Nanobody substitutions against a Kiloniella response regulator

The site on this Kiloniella response regulator mixes exposed hydrophobic side chains with acidic and other polar groups. A binder has to cover the greasy parts without leaving buried charges or hydrogen-bonding groups short of partners. Every verdict on binding here comes from a modelled interface, so structures and outcomes alike are computed, not measured.

The target sequence is MADILLAEDDDNLRYYLCRALERAGHNVISASNGQEAEETLSFHRFDLVLTDVVMPEKGGLELARIARYHQPEIKIMFITGFSGILMEEKDPSFKSDIVLSKPFHLRDLIDEVNKVVL

The starting nanobody is EVQLVESGGGLVQPGGSLRLSCAASGRLSNVLFMGWFRQAPGKGRELVASIRVSRDKKYYPDSVEGRFTISRDNAKRMVYLQMNSLRAEDTAVYYCAASLRLPSGRIKSYWGQGTQVTVSS

Modelled complex:
């Protein structure tokens, strides 16, 4: 059981992932953009940030930097349809982060989350 | 619309105690977090205590752990901060805050006006 911040701007995907993670026994707070996610981080500590790379207001890479500033050991997991953005990123701190490419099977997502937080 | 009003601040000697209260009014539904923040002169605002409402899970930074306690009374719509063993560095304006999930799914935070706490001999 882990506290998870889910940042995903697609309403349907966000709802679907949130329900799946809760069914797997995790406590999820979801945010529809990076600004909402950043604000939520100011109130609470999380075990994992699960974020889309491309989002309105603040992207997932910026969000990950903010999260690590406040919680240096926080786990970050990216979901993306545009893995090229991560390959262009020069900051080496992202190279150890887990990346799940869209499309993905829900079971694979849950398994990766459990590996990271359990 | 949510309104938060703090009370209980004041002047206290080092080692003393104060209890801050926060009265919440308005449309309080789907509250995610309630918390207390503080801001000393010339410094940024920092979290000193929070509750994740659905789990009644509390968090405190190391600077206040063991000295401050957050609690709430849902029936009275009150949030409290018990501050013990106060130190000069605890001097600040203390703000009550709440983070709510709106029906749209968006998250919005509300803040009180603040109450001054001064710790000096």
């Amino acid at each position: 059981m882990a506290d998870i911040l889910l940042a995903e701007d697609d309403d349907n995907l966000r709802y679907y992932l949130c329900r799946a993670l809760e069914r797997a026994g995790h406590n999820v707070i979801s945010a529809s953009n990076g600004q909402e996610a950043e604000e939520t981080l100011s109130f609470h500590r999380f075990d994992l940030v699960l974020t889309d790379v491309v989002m309105p207001e603040k992207g997932g890479l910026e969000l990950a930097r903010i999260a690590r500033y406040h919680q240096p050991e926080i786990k970050i997991m990216f979901i993306t349809g545009f893995s090229g953005i991560l390959m262009e990123e020069k900051d080496p701190s992202f190279k150890s982060d887990i990346v799940l490419s869209k499309p993905f099977h829900l079971r694979d997502l849950i398994d990766e989350v459990n590996k990271v937080v359990l | 619309e949510v309104q938060l009003v703090e009370s209980g601040g004041g002047l206290v000697q080092p080692g003393g105690s104060l209890r801050l209260s926060c009265a919440a009014s308005g449309r309080l539904s789907n509250v995610l977090f309630m918390g207390w923040f503080r801001q000393a002169p010339g410094k940024g605002r920092e979290l000193v205590a929070s509750i994740r409402v659905s789990r009644d899970k509390k968090y405190y930074p190391d600077s206040v752990e063991g000295r401050f306690t957050i609690s709430r009374d849902n029936a009275k719509r009150m949030v409290y901060l018990q501050m013990n063993s106060l130190r000069a560095e605890d001097t600040a304006v203390y703000y009550c805050a709440a983070s709510l999930r709106l029906p749209s799914g968006r998250i919005k935070s509300y803040w009180g006006q603040g109450t001054q706490v001064t710790v000096s001999s």

Residues are numbered sequentially along each chain, without an antibody numbering scheme. At the start, the binder's F33, F37, L47, A97 and S99 gather around target F43, while its CDR2 reaches target D3 and its CDR3 reaches target S30 and E36. Substitutions are always in the binder. Each trial is made from, and compared with, the incumbent, meaning the best design so far.

Trial 1 combines F33→I in CDR1 with R101→Q in CDR3. F33 rests against target I29, T40, F43 and H44, and R101 hydrogen-bonds to the backbone of target S30. The pair is predicted to bind worse. The model cannot place it reliably, and the loss cannot be assigned to either substitution alone.

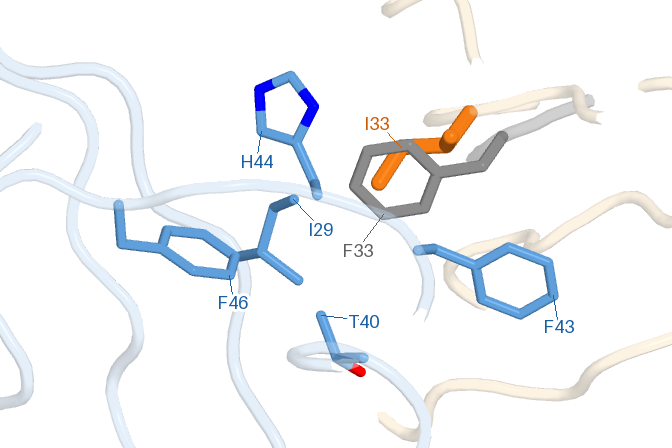
F33→I beside target I29, T40, F43, H44 and F46, with the old side chain gray, the new one orange and target residues blue. Dashes in these pictures mark polar contacts in a single prediction; the description keeps to bonds found in a majority of the models.

Trial 2 makes S50→Q in CDR2, where the serine hydrogen-bonds to the backbone of target F43. This ranks worse, with no dependable pose. Glutamine can also form hydrogen bonds, but is probably too long for so close an approach.

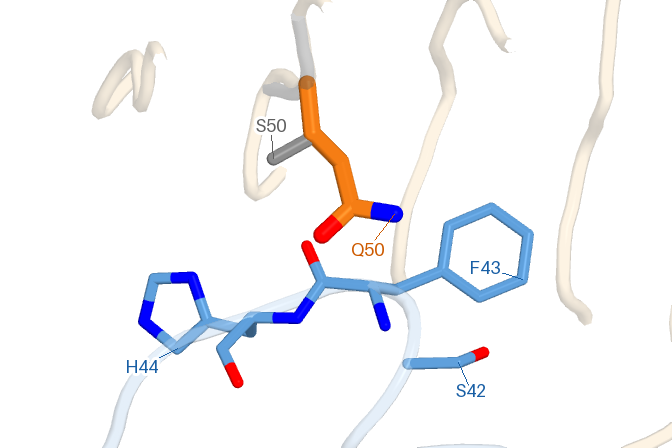
S50→Q laid onto the earlier design's pose, with target S42, F43 and H44.

In trial 3, R101→A removes the side chain that bonds to the target's S30 backbone. The substitution is predicted to be deleterious, and the binder's position becomes uncertain. Alanine has neither reach nor a side-chain donor, so the lost bond is a plausible cause.

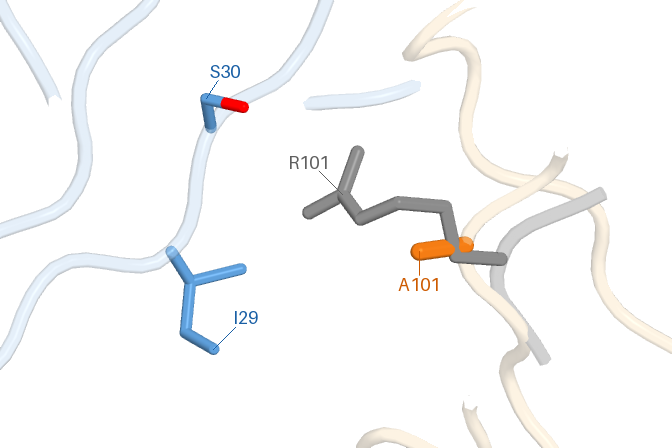
R101→A near target I29 and S30.

Trial 4 pairs R101→L with S109→I, both in CDR3. R101 holds the target's S30 backbone, whereas S109 only grazes target E39 and F43. The variant ranks worse. No trustworthy complex emerges, and either exchange of a polar side chain for a hydrophobic one could be responsible.

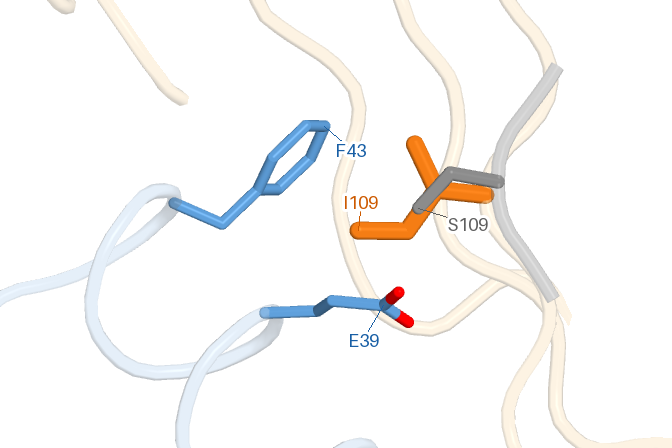
S109→I near target E39 and F43.

Trial 5 tests F33→L, replacing the ring that lies on target I29, T40, F43 and H44. Predicted binding is worse, and the model settles on no clear arrangement. Leucine is still hydrophobic, so its shape may be what suits this patch poorly.

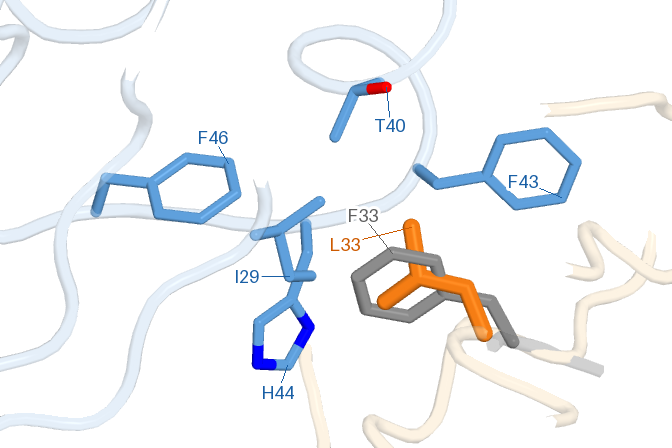
F33→L among target I29, T40, F43, H44 and F46.

Trial 6 makes L32→G at a CDR1 position with no consistent target contact. It ranks worse and cannot be placed with confidence. Contacts do not explain this, though glycine may loosen the loop that presents the binder's F33.

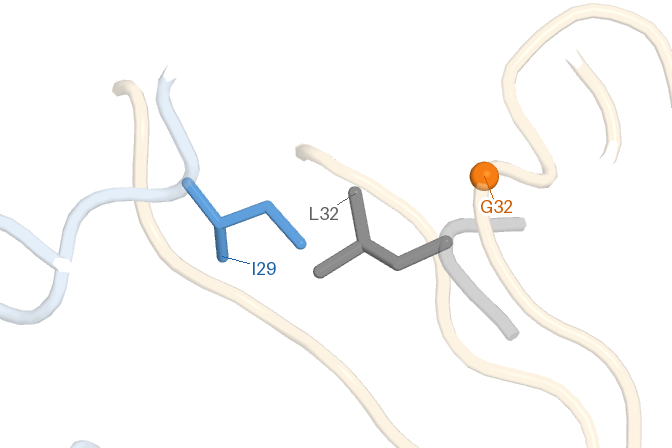
L32→G with target I29.

Trial 7 joins F33→T to R55→S in CDR2. F33 covers the patch around target I29 and F43, while R55 forms a salt bridge with target D3 and leans on N27. Together they are predicted to be deleterious, leaving the pose unresolved. Hydrophobic surface and a charge pair are given up at once, and either might matter.

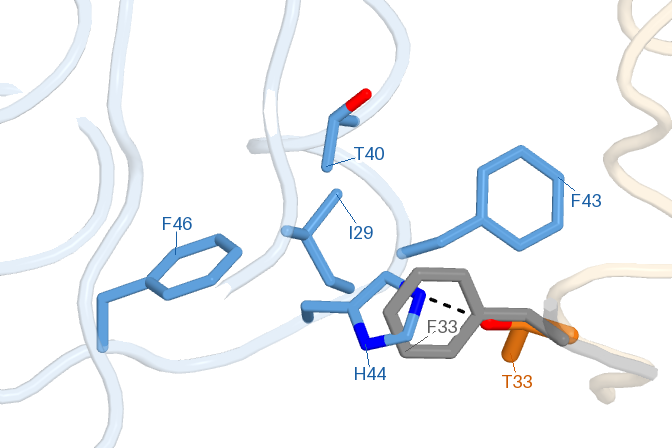
F33→T beside target I29, T40, F43, H44 and F46.

In trial 8, R106→T changes a CDR3 residue that just brushes target E36. The substitution is predicted to be neutral, so it is not carried forward. Threonine makes the same faint contact, suggesting that the arginine's charge contributes little in this design.

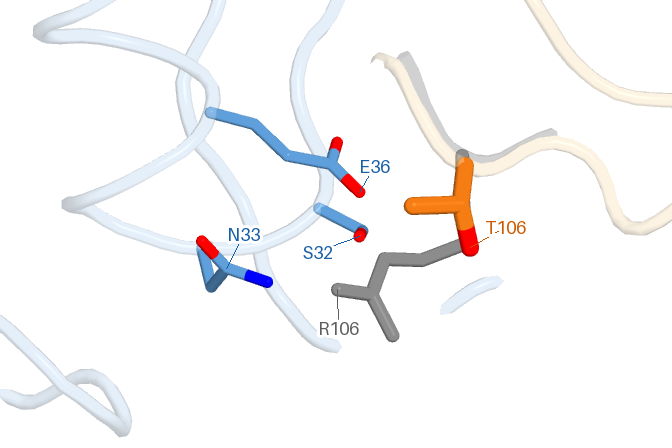
R106→T near target S32, N33 and E36.

Trial 9 takes R101→L by itself, again replacing the partner of the target's S30 backbone. It is predicted to bind worse, without a reliable pose. With the alanine result, this suggests that hydrophobic bulk cannot stand in for arginine's long, hydrogen-bonding side chain.

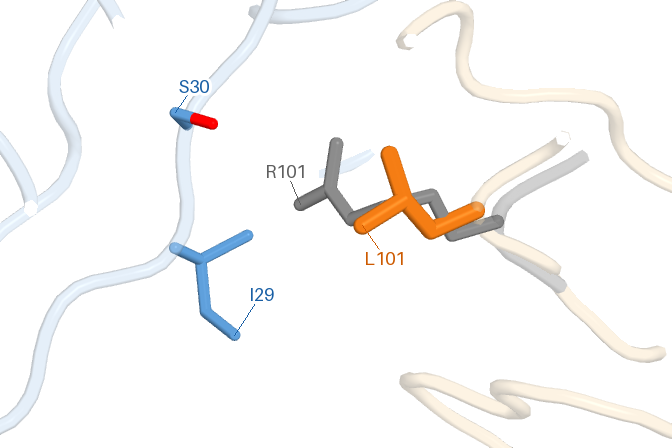
R101→L near target I29 and S30.

Trial 10 introduces G35→Y at the end of CDR1, where glycine only skims target F43. The design ranks worse, and its placement is uncertain. A tyrosine ring probably crowds the space that the target's phenylalanine occupies.

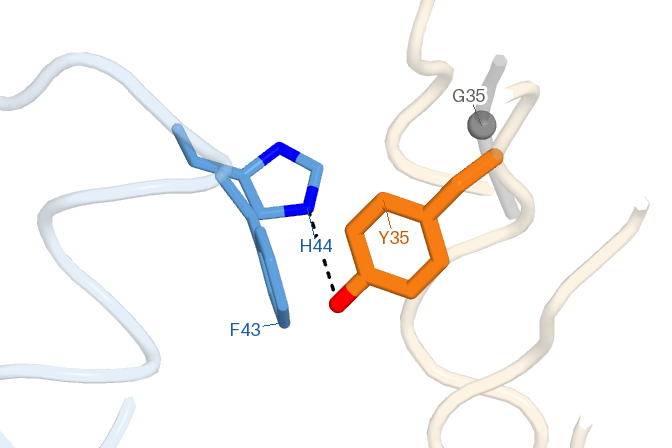
G35→Y next to target F43 and H44.

Trial 11 combines S54→A in CDR2 with S99→I in CDR3. S54 has no lasting target contact, and S99 sits against target F43. The pair is predicted to bind better and becomes the incumbent. I99 touches both E39 and F43 of the target, A54 still makes no steady contact, and the binder's R52 gains contact with target H44. Fuller hydrophobic cover of F43 is the likelier explanation, but neither substitution is tested alone.

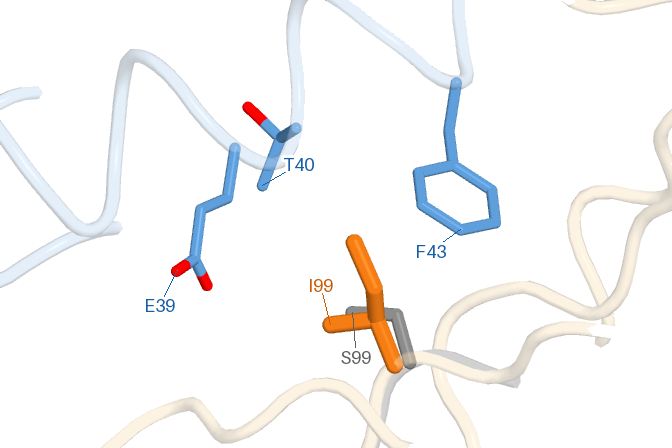
S99→I with target E39, T40 and F43.

Trial 12 applies F33→L and I99→D. F33 contacts target I29, T40, F43 and H44, and I99 contacts target E39 and F43. This variant ranks far worse and has no credible pose. Aspartate would put a negative charge beside a glutamate and an aromatic ring, a likely penalty, although F33→L has already been unfavorable by itself and may share the blame.

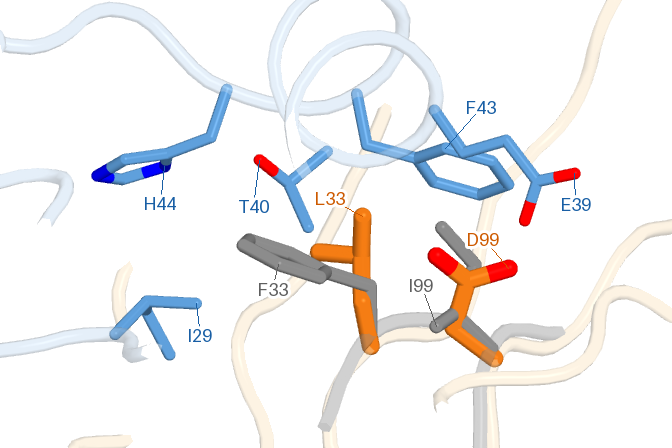
F33→L and I99→D laid onto the earlier design's pose, with target I29, E39, T40, F43 and H44.

Trial 13 makes K57→R in CDR2, where the incumbent's lysine forms a salt bridge with target D3. It is predicted to be deleterious, and the model no longer docks the binder reliably. The charge is unchanged, so the bulkier group may fit poorly among the binder's other basic residues near D3.

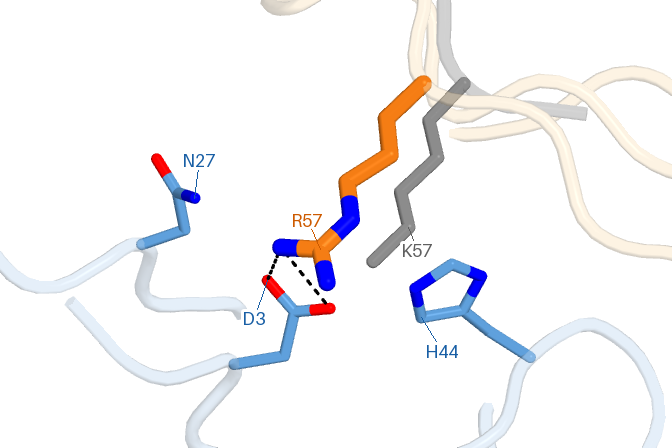
K57→R near target D3, N27 and H44.

In trial 14, A97→S alters a residue at the base of CDR3 that touches target F43. It ranks about level with the incumbent, which stays. S97 keeps the contact, and the binder's S50 also comes to rest against F43. Either small side chain seems to fit.

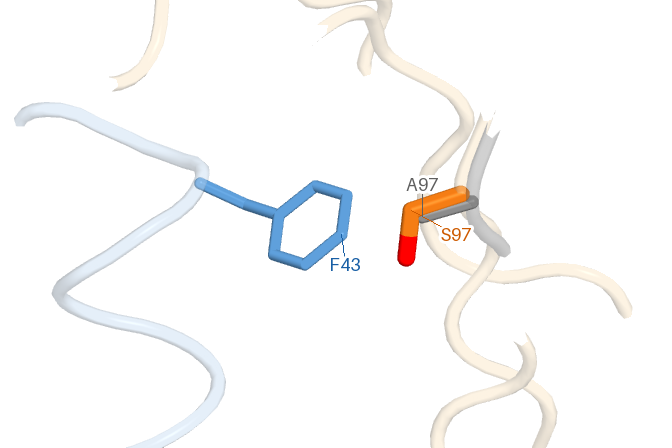
A97→S beside target F43.

Trial 15 puts S50→K in place of the serine bonded to the target's F43 backbone. Predicted binding is far worse, with no convincing pose. As with glutamine, length is the probable obstacle, and lysine would also bring a positive charge into a confined spot near target R45.

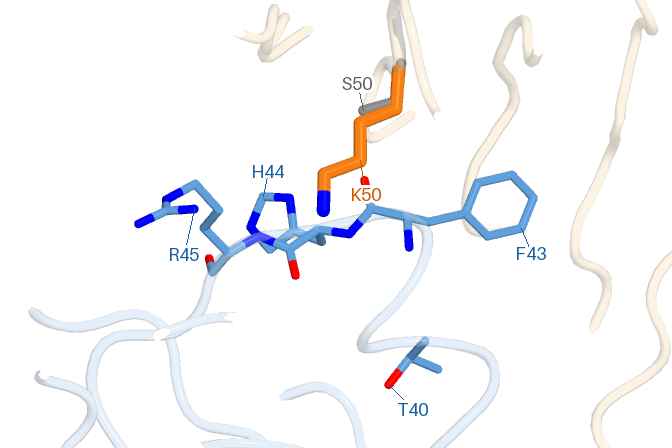
S50→K laid onto the earlier design's pose, with target T40, F43, H44 and R45.

Trial 16 tests F33→I alone, exchanging the ring that contacts target I29, T40, F43 and H44. The substitution is predicted to be beneficial and joins the incumbent. I33 keeps I29 and F43, and the neighboring binder residue L32 now reaches target I29. Isoleucine branches closer to the backbone than leucine, which may let the loop settle more snugly. The loss in trial 1 may therefore reflect R101→Q, but that design also lacked A54 and I99.

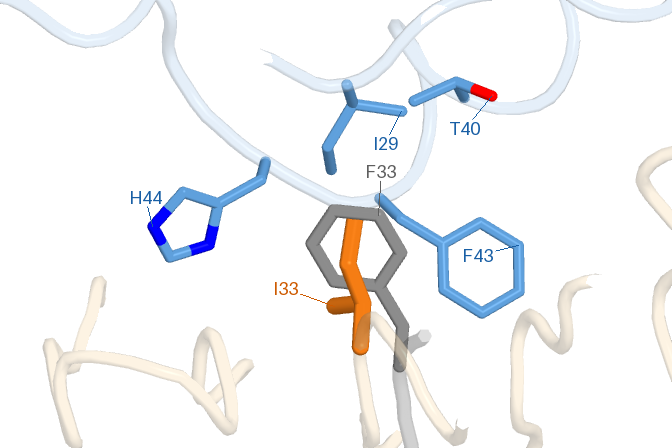
F33→I among target I29, T40, F43 and H44.

Trial 17 combines L32→I with S109→A. In the incumbent, L32 lies against target I29, and S109 touches and hydrogen-bonds to target E39. The pair ranks far worse, and its pose is undetermined. Alanine cannot make that hydrogen bond and isoleucine may disturb the CDR1 packing, but their effects cannot be separated.

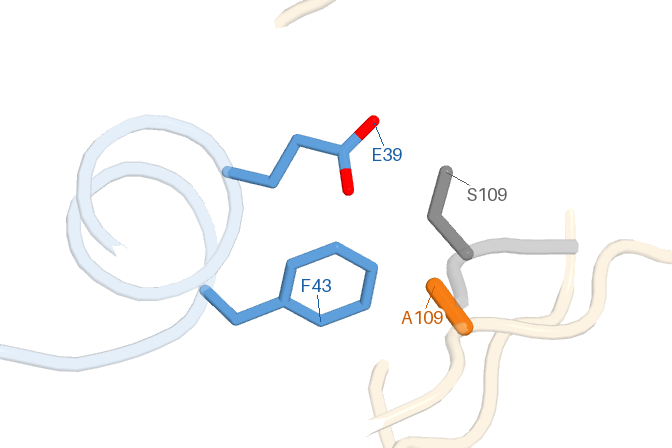
S109→A near target E39 and F43.

Trial 18 makes R52→L in CDR2, where arginine now forms a salt bridge with target D3 and rests on I29 and H44. The variant is predicted to bind far better and becomes the incumbent. L52 touches all three residues without the salt bridge. The binder's I33 gains contact with target H44, while its I107 loses contact with target A31. Leucine probably suits the surface around I29 better, and with the binder's R55 and K57 both pairing with D3, a third positive charge may be unnecessary.

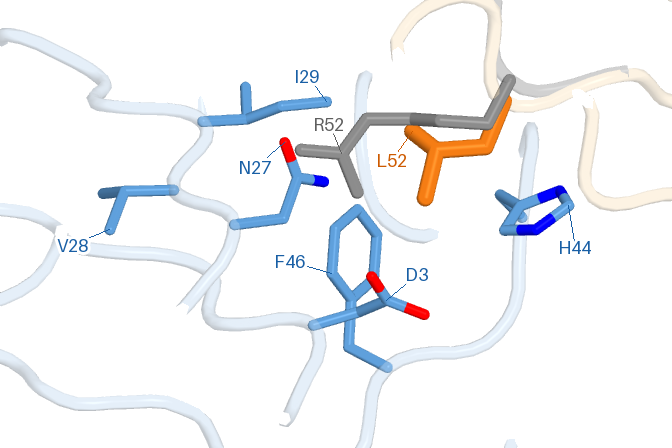
R52→L with target D3, N27, V28, I29, H44 and F46.

The best design overall carries F33→I, R52→L, S54→A and S99→I. It ranks far better than the start, and its interface is predicted with confidence.

Its sequence is EVQLVESGGGLVQPGGSLRLSCAASGRLSNVLIMGWFRQAPGKGRELVASILVARDKKYYPDSVEGRFTISRDNAKRMVYLQMNSLRAEDTAVYYCAAILRLPSGRIKSYWGQGTQVTVSS

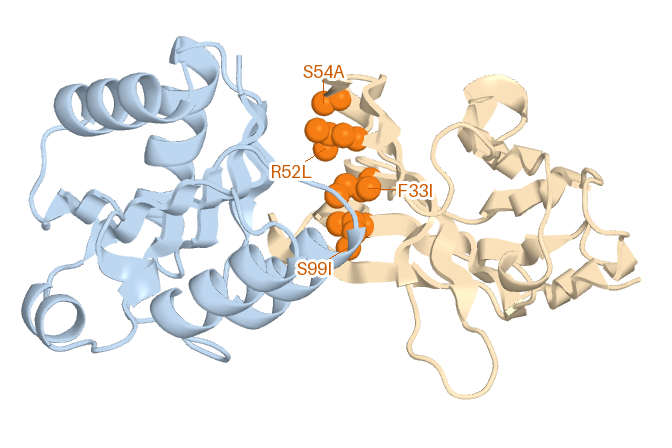
The whole final complex, with the target pale blue, the binder pale orange and side chains that differ from the start as orange spheres.

The predictions favor a binder that encloses target F43 and covers the adjoining I29 and H44 with well-fitted hydrophobic side chains. Binder I33 and I99 line F43 along with F37, L47, A97 and W111, while L32, I33 and L52 cover target I29. Shape appears to matter, since isoleucine is favored at binder position 33 and leucine is not. Close to F43, the binder does best to stay small, with glycine at 35, serine at 50 for its backbone hydrogen bond, and alanine or serine at 97.

Around this core, the predictions favor keeping the binder's polar contacts: R101 with target S30, K57 and R55 with target D3, and S109 with target E39, although R55 and S109 are only changed alongside other residues. Binder position 106 tolerates threonine in the starting design. The changes to avoid are large side chains at binder positions 35 and 50, glycine at 32, arginine at 57, a nonpolar residue at 101 and, probably, an acid at 99. A salt bridge is not always worth keeping, as the predicted preference for leucine over arginine at 52 shows.